The starting design is a helical minibinder of 91 residues, and modelling cannot place it with confidence on its target, a phage transcriptional regulator from Bifidobacterium.

Target sequence: MREPMNVTATAERSGGWWAVEVPEIPGLFTQARRLDQIDAMVRDAAGMLGREVGTVTVEPRLSEQDERMLAELLDARRQASEAQSHASSLTRATVDALRAQGMTVRDVADIIGVTPQRVSTIANA

Starting design: MTPLEKRIMKTDAELEPLTDKLHGYYAEFRKEVSAGNVEGAKKALDEYKKTLDEMQDIASKNPISPSMKKFIEDGGKFKNFMEMKYDYITQ

This is the structural model for those sequences.
């Protein structure tokens, strides 16, 4: 009897389907319409071979061009997230500074372009 | 559209119904194996092979898209898996 093994399910696009291989179990091939179906399909195919699997880690394989496009997208999203965090920090600092000068919540909101409720939230935190 | 692109589209469209058949025969093979029906599994495997041979024949005589080429190649890998399982259940 073999203990369950953790496996990797590599998935490539194939005619509107995901073609799935498991390197740890040579000869295991299966298919799925969606990525979220791959775990079950791998367990079924392994069971047909008399093998029990532990965790299945799904790894979609994209073309080199698609991987580069994805990397650029994720980097752009990271930069946008960092810029948003920075703007939030500056917004808090600006609210604090203007309120310390005695400006009303409403005037600060008008100046920085947010709602008075947003300014009050920032000032009371 | 170029004449070559038109030929590729025509051939891909001819092959498309056969892709559905391949998926169907693989699904039938899995069901028959789960049911312990060795004869039904063999029939599904034979129909899968016949369909794949037809697709390969068409692809050998006509231009096809890279995507359809990869599909047919992957079909061969699924055939090998089905053959391996069939050999196992007939021992």
């Amino acid at each position: 009897m073999r203990e369950p093994m953790n496996v990797t399910a590599t998935a490539e696009r194939s005619g509107g389907w995901w073609a799935v291989e498991v390197p740890e179990i040579p000869g295991l091939f299966t298919q799925a319409r969606r990525l979220d179906q791959i775990d079950a399909m791998v367990r079924d195919a392994a069971g047909m071979l008399g093998r029990e699997v532990g965790t299945v880690t799904v790894e979609p394989r994209l073309s080199e061009q698609d991987e580069r496009m994805l990397a650029e997208l994720l980097d752009a999203r990271r930069q946008a997230s960092e810029a948003q965090s920075h703007a939030s920090s500056l917004t808090r600092a600006t609210v604090d500074a203007l309120r310390a000068q005695g400006m009303t919540v409403r005037d600060v909101a008008d100046i920085i372009g947010v709602t008075p409720q947003r300014v009050s939230t920032i000032a009371n935190a | 559209m170029t004449p070559l692109e038109k030929r590729i589209m025509k051939t891909d469209a001819e092959l498309e119904p056969l892709t559905d058949k391949l998926h169907g025969y693989y699904a039938e093979f899995r069901k028959e194996v789960s049911a312990g029906n060795v004869e039904g599994a063999k029939k599904a495997l034979d129909e899968y092979k016949k369909t794949l041979d037809e697709m390969q024949d068409i692809a050998s005589k006509n231009p096809i898209s890279p995507s359809m080429k990869k599909f047919i190649e992957d079909g061969g890998k699924f055939k090998n898996f089905m053959e391996m399982k069939y050999d196992y259940i007939t021992q």

However plausible they seem, all structures and binding effects described here are computed predictions, not measurements. Each trial makes one substitution in the working design, meaning the best binder so far, and is judged against it. Substituted positions always belong to the binder.

## Trial 1: H23I

Q: H23, in helix 1, has no contacts that can be assigned while the binder's placement is uncertain. Is the H23I variant a weaker or stronger partner for the target?

A: Weaker, the prediction suggests, so H23 stays. The variant cannot be placed reliably either, and no contact explains the cost of trading a polar ring for a branched hydrocarbon.

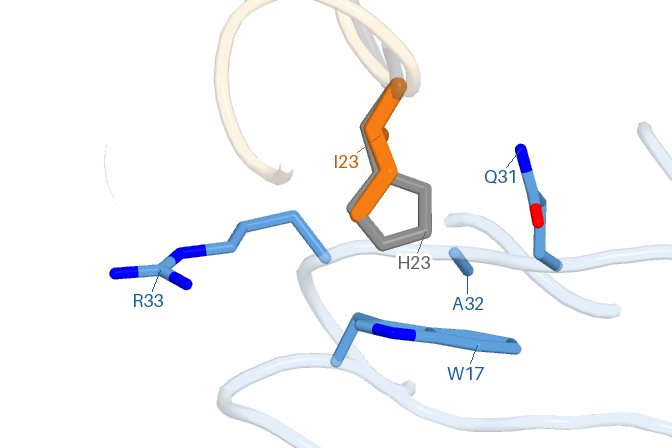
H23I near target W17, Q31, A32 and R33, with the old binder laid onto the new pose, the old side chain gray, the new one orange and target residues blue. Here and below, any dashes link polar atoms that lie close in one sampled model; the text follows the consensus of the predictions, so the two can differ.

## Trial 2: K70V

Q: K70, in helix 3, also has no identifiable partner. Suppose K70V were introduced: what would happen to binding?

A: It is predicted to weaken, and K70 stays. Valine removes both reach and positive charge, but with the placement still uncertain, neither can be tied to a contact.

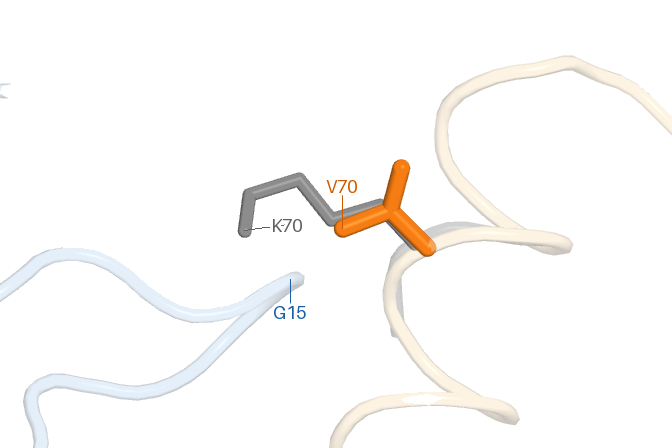
K70V near target G15, with the old binder laid onto the new pose.

## Trial 3: F71Q

Q: F71 is an aromatic residue in helix 3 with no dependable contacts. What would you expect F71Q to do to the strength of binding, if anything?

A: Strengthen it, according to the prediction, and F71Q enters the working design. The binder now takes a definite position, with Q71 against target S14 and G15, where a strand runs into a loop. A neutral amide may suit this small polar patch better than a bulky hydrophobic ring.

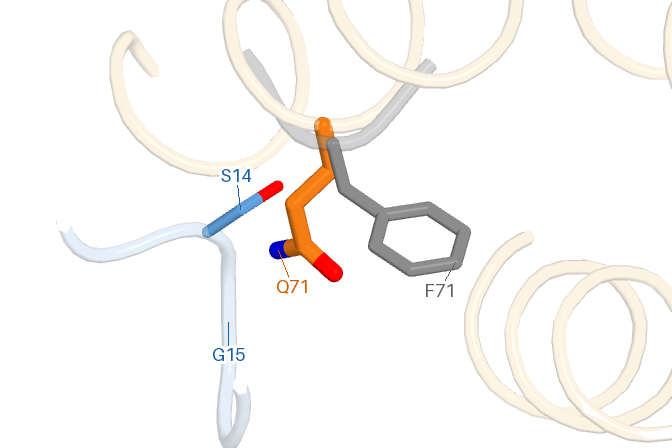
F71Q beside target S14 and G15.

## Trial 4: F78L

Q: F78, in helix 3, lies against target strand residues F29, T30 and Q31. Which word fits the F78L variant's binding: stronger or weaker?

A: Stronger, by a large predicted margin, so F78L is carried forward. L78 touches only target F29, but binder R30 gains packing against target M48, and binder D74 against target A19. The smaller, still hydrophobic side chain probably lets helices 1 and 3 settle more snugly onto the target.

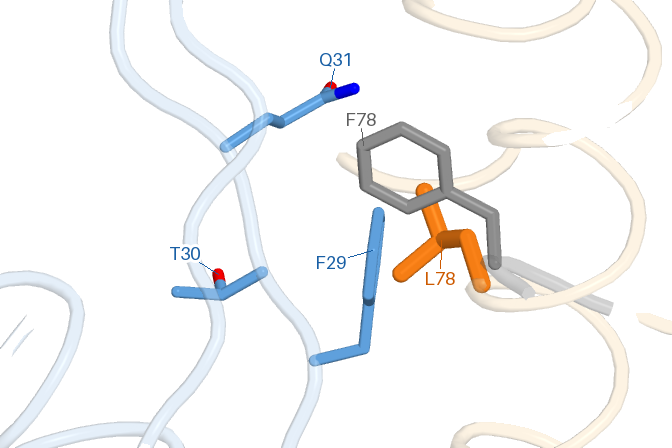
F78L with target F29, T30 and Q31.

## Trial 5: S34W

Q: S34, in helix 1, makes no lasting contact with the target. Is binding preserved in the S34W variant?

A: No, predicted binding is greatly reduced, and S34 stays. W34 reaches target D44, while packing is lost between binder Y26 and target Q31 and between binder D74 and target A19. A large ring beside a carboxylate probably offers little and may nudge the binder out of place.

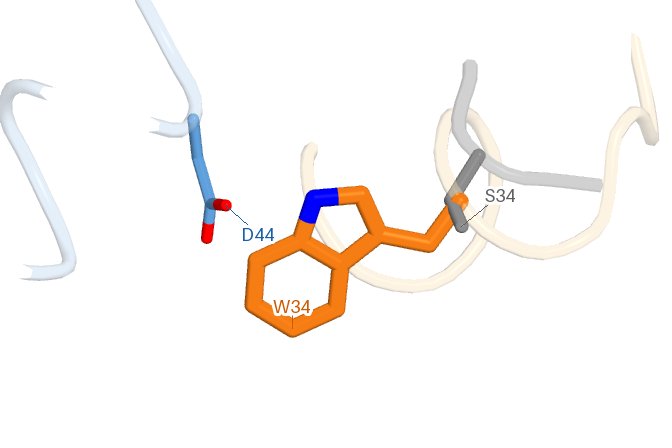
S34W beside target D44.

## Trial 6: Y26D

Q: Y26, in helix 1, hydrogen-bonds to target T30 and rests against target Q31. Does Y26D make a weaker or stronger partner?

A: A weaker one in the model, so Y26 is kept. D26 has no lasting contact. Binder R30 loses its salt bridge to target D44 and its packing with target M48, and binder D74 leaves target A19, although binder F81 picks up target G27. Aspartate seems too short to replace a ring that helps seat helix 1.

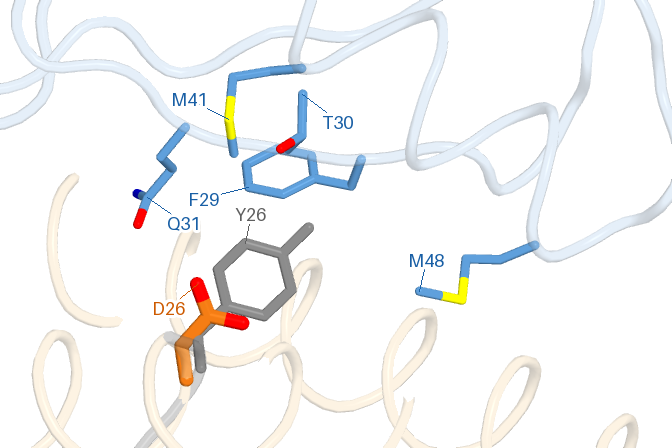
Y26D with target F29, T30, Q31, M41 and M48.

## Trial 7: H23D

Q: In the working design, H23 of helix 1 hydrogen-bonds to target W17 and Q31 and packs against both. If H23D were introduced, what would happen to binding?

A: It is expected to weaken sharply, and the substitution is dropped. D23 keeps both kinds of contact with target W17 but loses target Q31 altogether. The missing link between two strands probably matters, as may the cost of partly burying a charge.

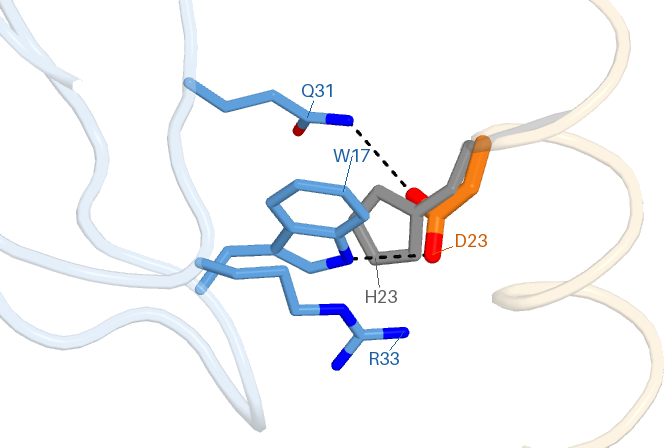
H23D with target W17, Q31 and R33.

## Trial 8: R30V

Q: R30, in helix 1, lies along target M41 and M48 and forms a salt bridge with target D44. What, if anything, should R30V do to binding?

A: Weaken it greatly, by the prediction, so R30 remains. V30 makes no sustained contact, and new packing between binder Y88 and target L49 does not compensate. Valine apparently lacks the length and charge that match arginine to this target helix.

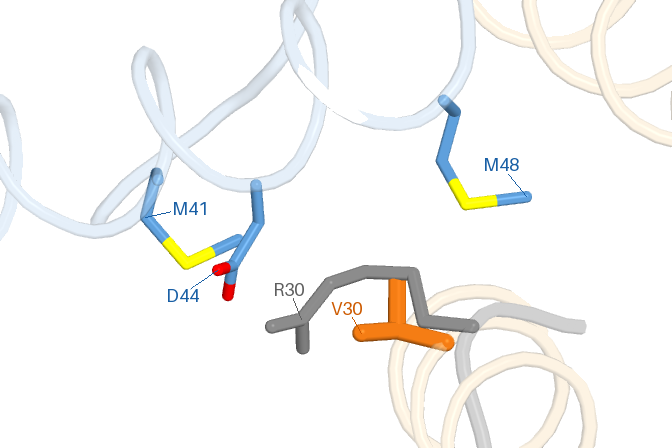
R30V with target M41, D44 and M48.

## Trial 9: H23N

Q: H23 links helix 1 to target W17 and Q31 through hydrogen bonds and packing. Pick a word for the H23N variant's binding: stronger or weaker?

A: Weaker, as computed, and the working design is unchanged. N23 packs against target W17 and hydrogen-bonds to target Q31, but gives up the bond to the former and the packing with the latter. Binder F81 also loses target F29. Being neutral and polar does not seem sufficient here; hydrogen-bond geometry probably counts too.

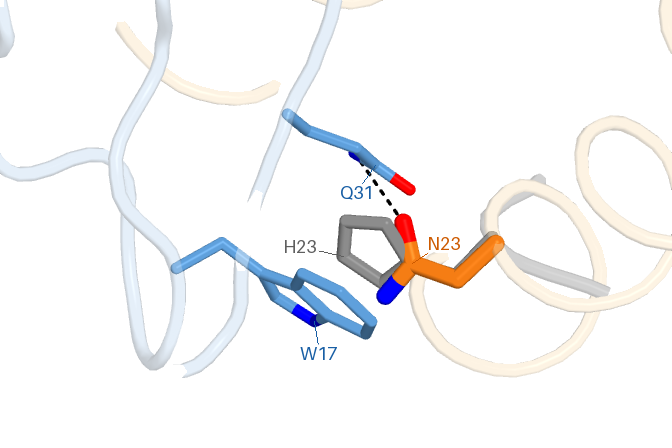
H23N with target W17 and Q31.

## Trial 10: H23S

Q: H23S puts a small hydroxyl side chain in place of the same ring that engages target W17 and Q31. Is binding preserved?

A: Yes, predicted binding is essentially preserved, though the working design keeps H23. S23 hydrogen-bonds to both target residues and still touches target W17. Aspartate and asparagine each keep only one of these bonds, which suggests that the pair matters more than side-chain size.

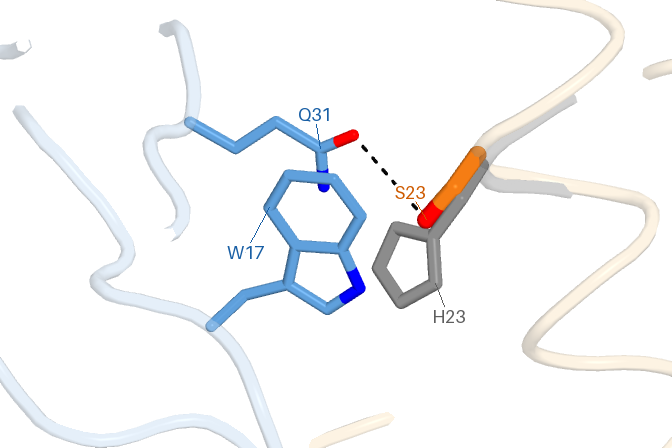
H23S with target W17 and Q31.

## Trial 11: R30M

Q: R30 of helix 1 contacts target M41 and M48 and pairs its charge with target D44. Is the R30M variant a weaker or stronger partner?

A: Much weaker, the model indicates, so R30 stays. M30 holds on to target M48 alone, and binder F81 loses its own contact with that residue. Taken with R30V, this implies that hydrophobic character, even on a long side chain, cannot replace arginine's reach and salt bridge.

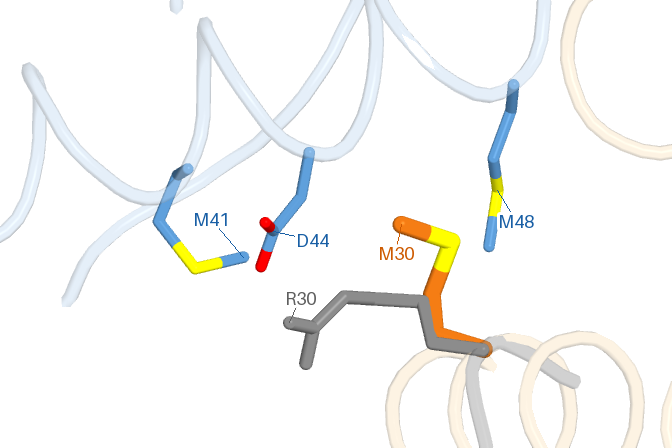
R30M with target M41, D44 and M48.

## Trial 12: Q56K

Q: Q56 sits in helix 2, with no persistent target contact. Suppose it became lysine, in Q56K: how would binding respond?

A: Little change is predicted, and Q56 is retained. K56 does not engage the target either, so the added charge probably just faces solvent.

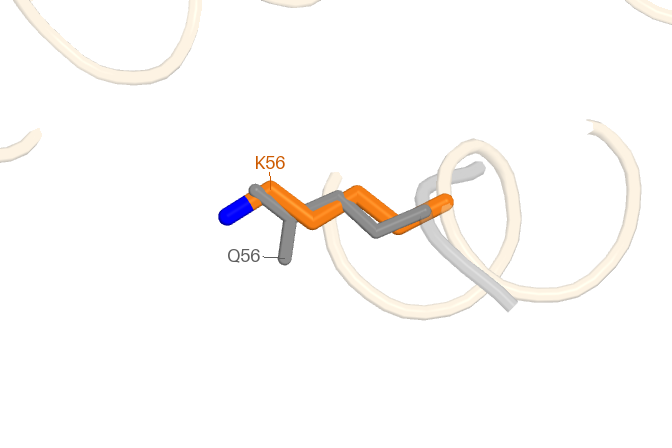
Q56K, with no target residue close enough to be drawn.

## Trial 13: D74F

Q: D74, in helix 3, hydrogen-bonds to target S14 and sits against target A19 and F29. What would you expect D74F to do to binding?

A: The prediction is a large loss, and D74 stays. F74 packs against target A19, V20 and F29 but cannot form the hydrogen bond. Binder H23 gains a backbone hydrogen bond with target Q31, and binder Y26 gains packing with target T30.

Along helix 3, however, binder K70 loses packing with target E12, binder Q71 leaves target G15, and binder K77 loses its salt bridge to target E21. The ring may find a hydrophobic patch at the price of displacing the rest of its helix.

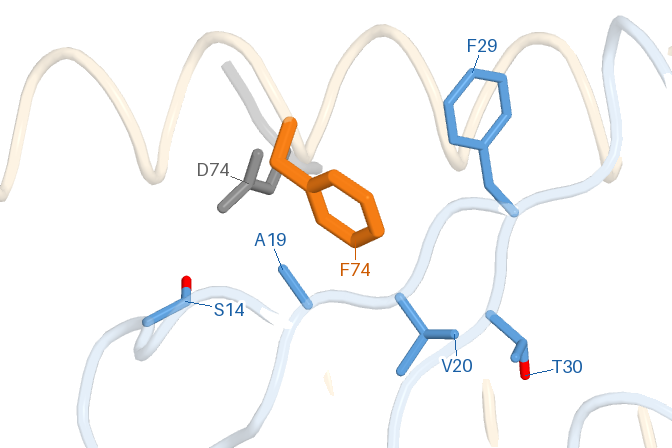
D74F with target S14, A19, V20, F29 and T30.

## Trial 14: Q71L

Q: Q71, in helix 3, rests on target S14 and G15. Which describes the Q71L variant's binding: stronger or weaker?

A: Weaker in the prediction, so Q71 remains. L71 touches the same residues, and binder L78 adds a contact with target Q31, so the contacts do not explain the decline. As with phenylalanine, a hydrophobic side chain may be a poor match for this polar spot.

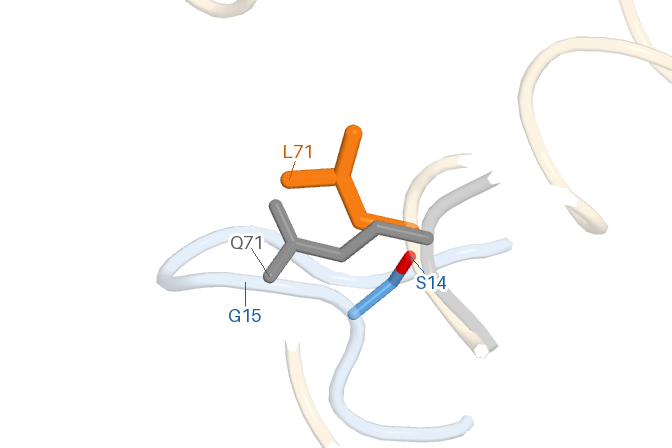
Q71L beside target S14 and G15.

## Trial 15: Q71E

Q: Q71E keeps roughly the shape of the glutamine lying on target S14 and G15 and adds a negative charge. Is binding preserved?

A: No, modelled binding falls steeply, and Q71 is kept. E71 has the same partners, so contacts again give no explanation. One possibility is that a carboxylate is costly so near the loop's backbone and the binder's own D74.

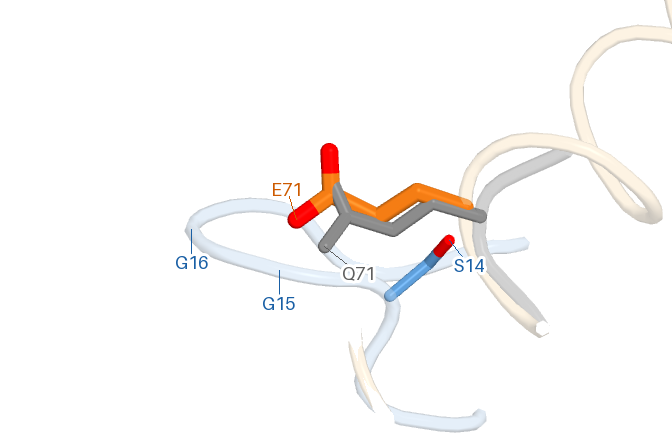
Q71E beside target S14, G15 and G16.

## Trial 16: K77L

Q: K77, in helix 3, forms a salt bridge with target E21 and leans on target F29. Is the K77L variant a weaker or stronger partner?

A: Far weaker, as modelled, and K77 stays. The variant can no longer be placed reliably, so its contacts are unknown. Leucine cannot pair with a glutamate, which suggests that the salt bridge helps fix the binder's position.

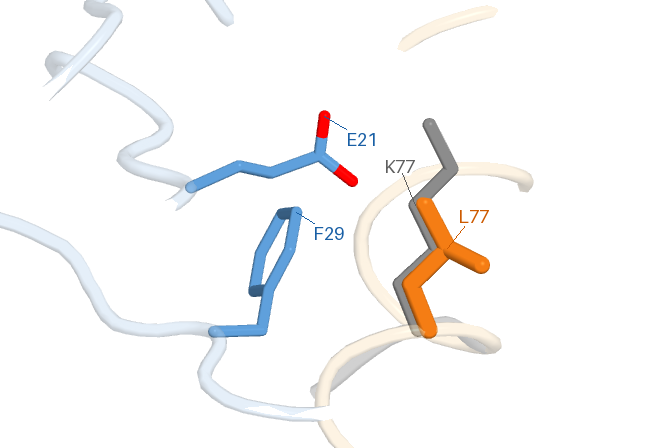
K77L near target E21 and F29, with the variant laid onto the earlier design's pose.

## Trial 17: K70L

Q: K70 of helix 3 now packs against target E12 and forms a salt bridge with it. Suppose K70L were introduced: what would become of binding?

A: It is predicted to weaken, so K70 is retained. L70 still touches target E12, but the charge pairing is gone. Valine also fares worse here in the starting design, consistent with the positive charge being useful.

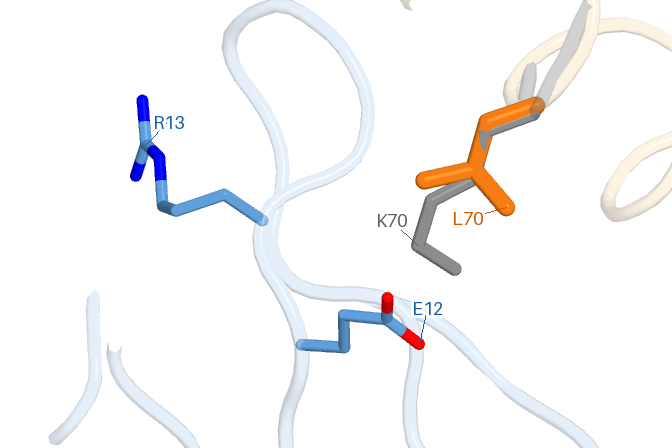
K70L with target E12 and R13.

## Trial 18: S67Y

Q: S67, in helix 3, only grazes target G15. What effect on binding, if any, would you expect from S67Y?

A: The computed effect is a weakening, and S67 stays. Y67 finds no stable contact, so the cause is unclear. A large ring may simply be hard to accommodate beside this loop.

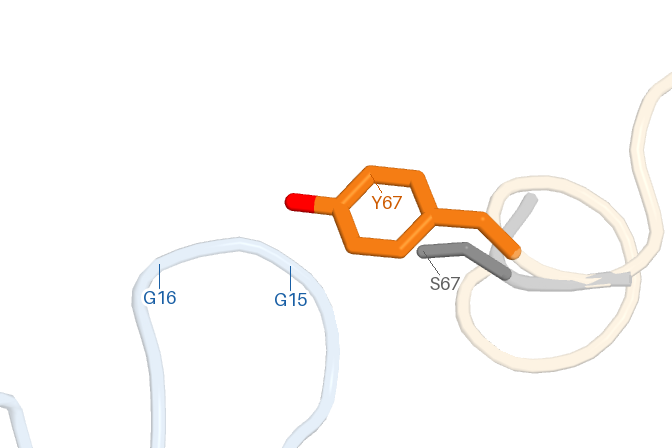
S67Y near target G15 and G16.

## Trial 19: K85V

Q: K85, in helix 3, packs against target M48 and hydrogen-bonds to its backbone. Pick a word for the K85V variant's binding: stronger or weaker?

A: Stronger, by the prediction, and K85V joins the working design. V85 gives up the hydrogen bond but nestles against target M48 and L49. Binder F29 gains target M48 and binder Y88 gains target L49 and G50, while binder D74 loses target A19. A compact nonpolar side chain probably suits the hydrophobic end of this target helix and lets its neighbours close in.

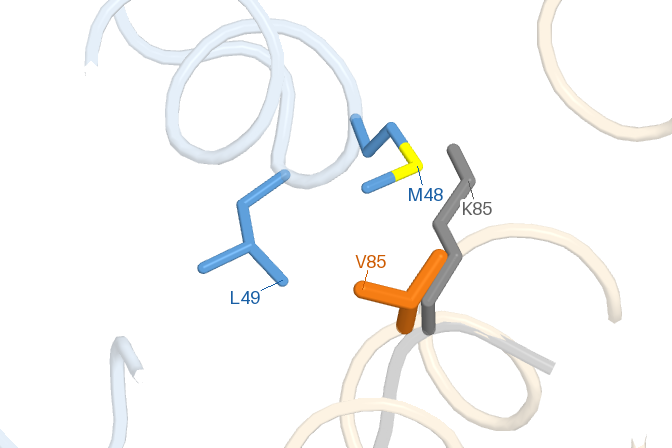
K85V with target M48 and L49.

## The resulting design

The best design overall carries F71Q+F78L+K85V. It is predicted to bind far better than the start, and its interface is modelled with confidence.

Final sequence: MTPLEKRIMKTDAELEPLTDKLHGYYAEFRKEVSAGNVEGAKKALDEYKKTLDEMQDIASKNPISPSMKKQIEDGGKLKNFMEMVYDYITQ

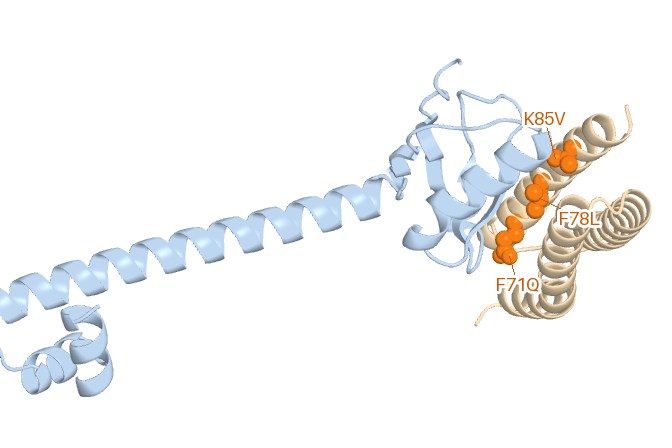
The whole final complex, with the target pale blue, the binder pale orange and the side chains of F71Q+F78L+K85V as orange spheres.

## What this target wants from a binder

The predictions favor a hydrophobic centre bordered by specific polar contacts, supplied by binder helices 1 and 3. Binder L78, F81, M84, V85 and Y88 cover the patch formed by target G27, L28, F29, A45, M48, L49 and G50, while binder F29 and V33 also meet target M48. Leucine is preferred to phenylalanine at binder position 78, and valine to lysine at 85; the other residues in this group are supported by their modelled contacts alone.

On helix 1, the predictions favor histidine or serine at 23 to hydrogen-bond with both target W17 and Q31, tyrosine at 26 to reach target T30 and Q31, and arginine at 30 to lie along target M41 and M48 while pairing with target D44. On helix 3, they favor lysines at 70 and 77 opposite target E12 and E21, neutral glutamine at 71 against target S14 and G15, and aspartate at 74 to hydrogen-bond with target S14.

They argue against hydrophobic replacements at binder positions 30, 70, 71, 74 and 77, acidic residues at 23, 26 and 71, and large rings at the edge positions 34 and 67. In these models, a new contact seldom pays when it displaces the packing, hydrogen bonds or salt bridges already in place.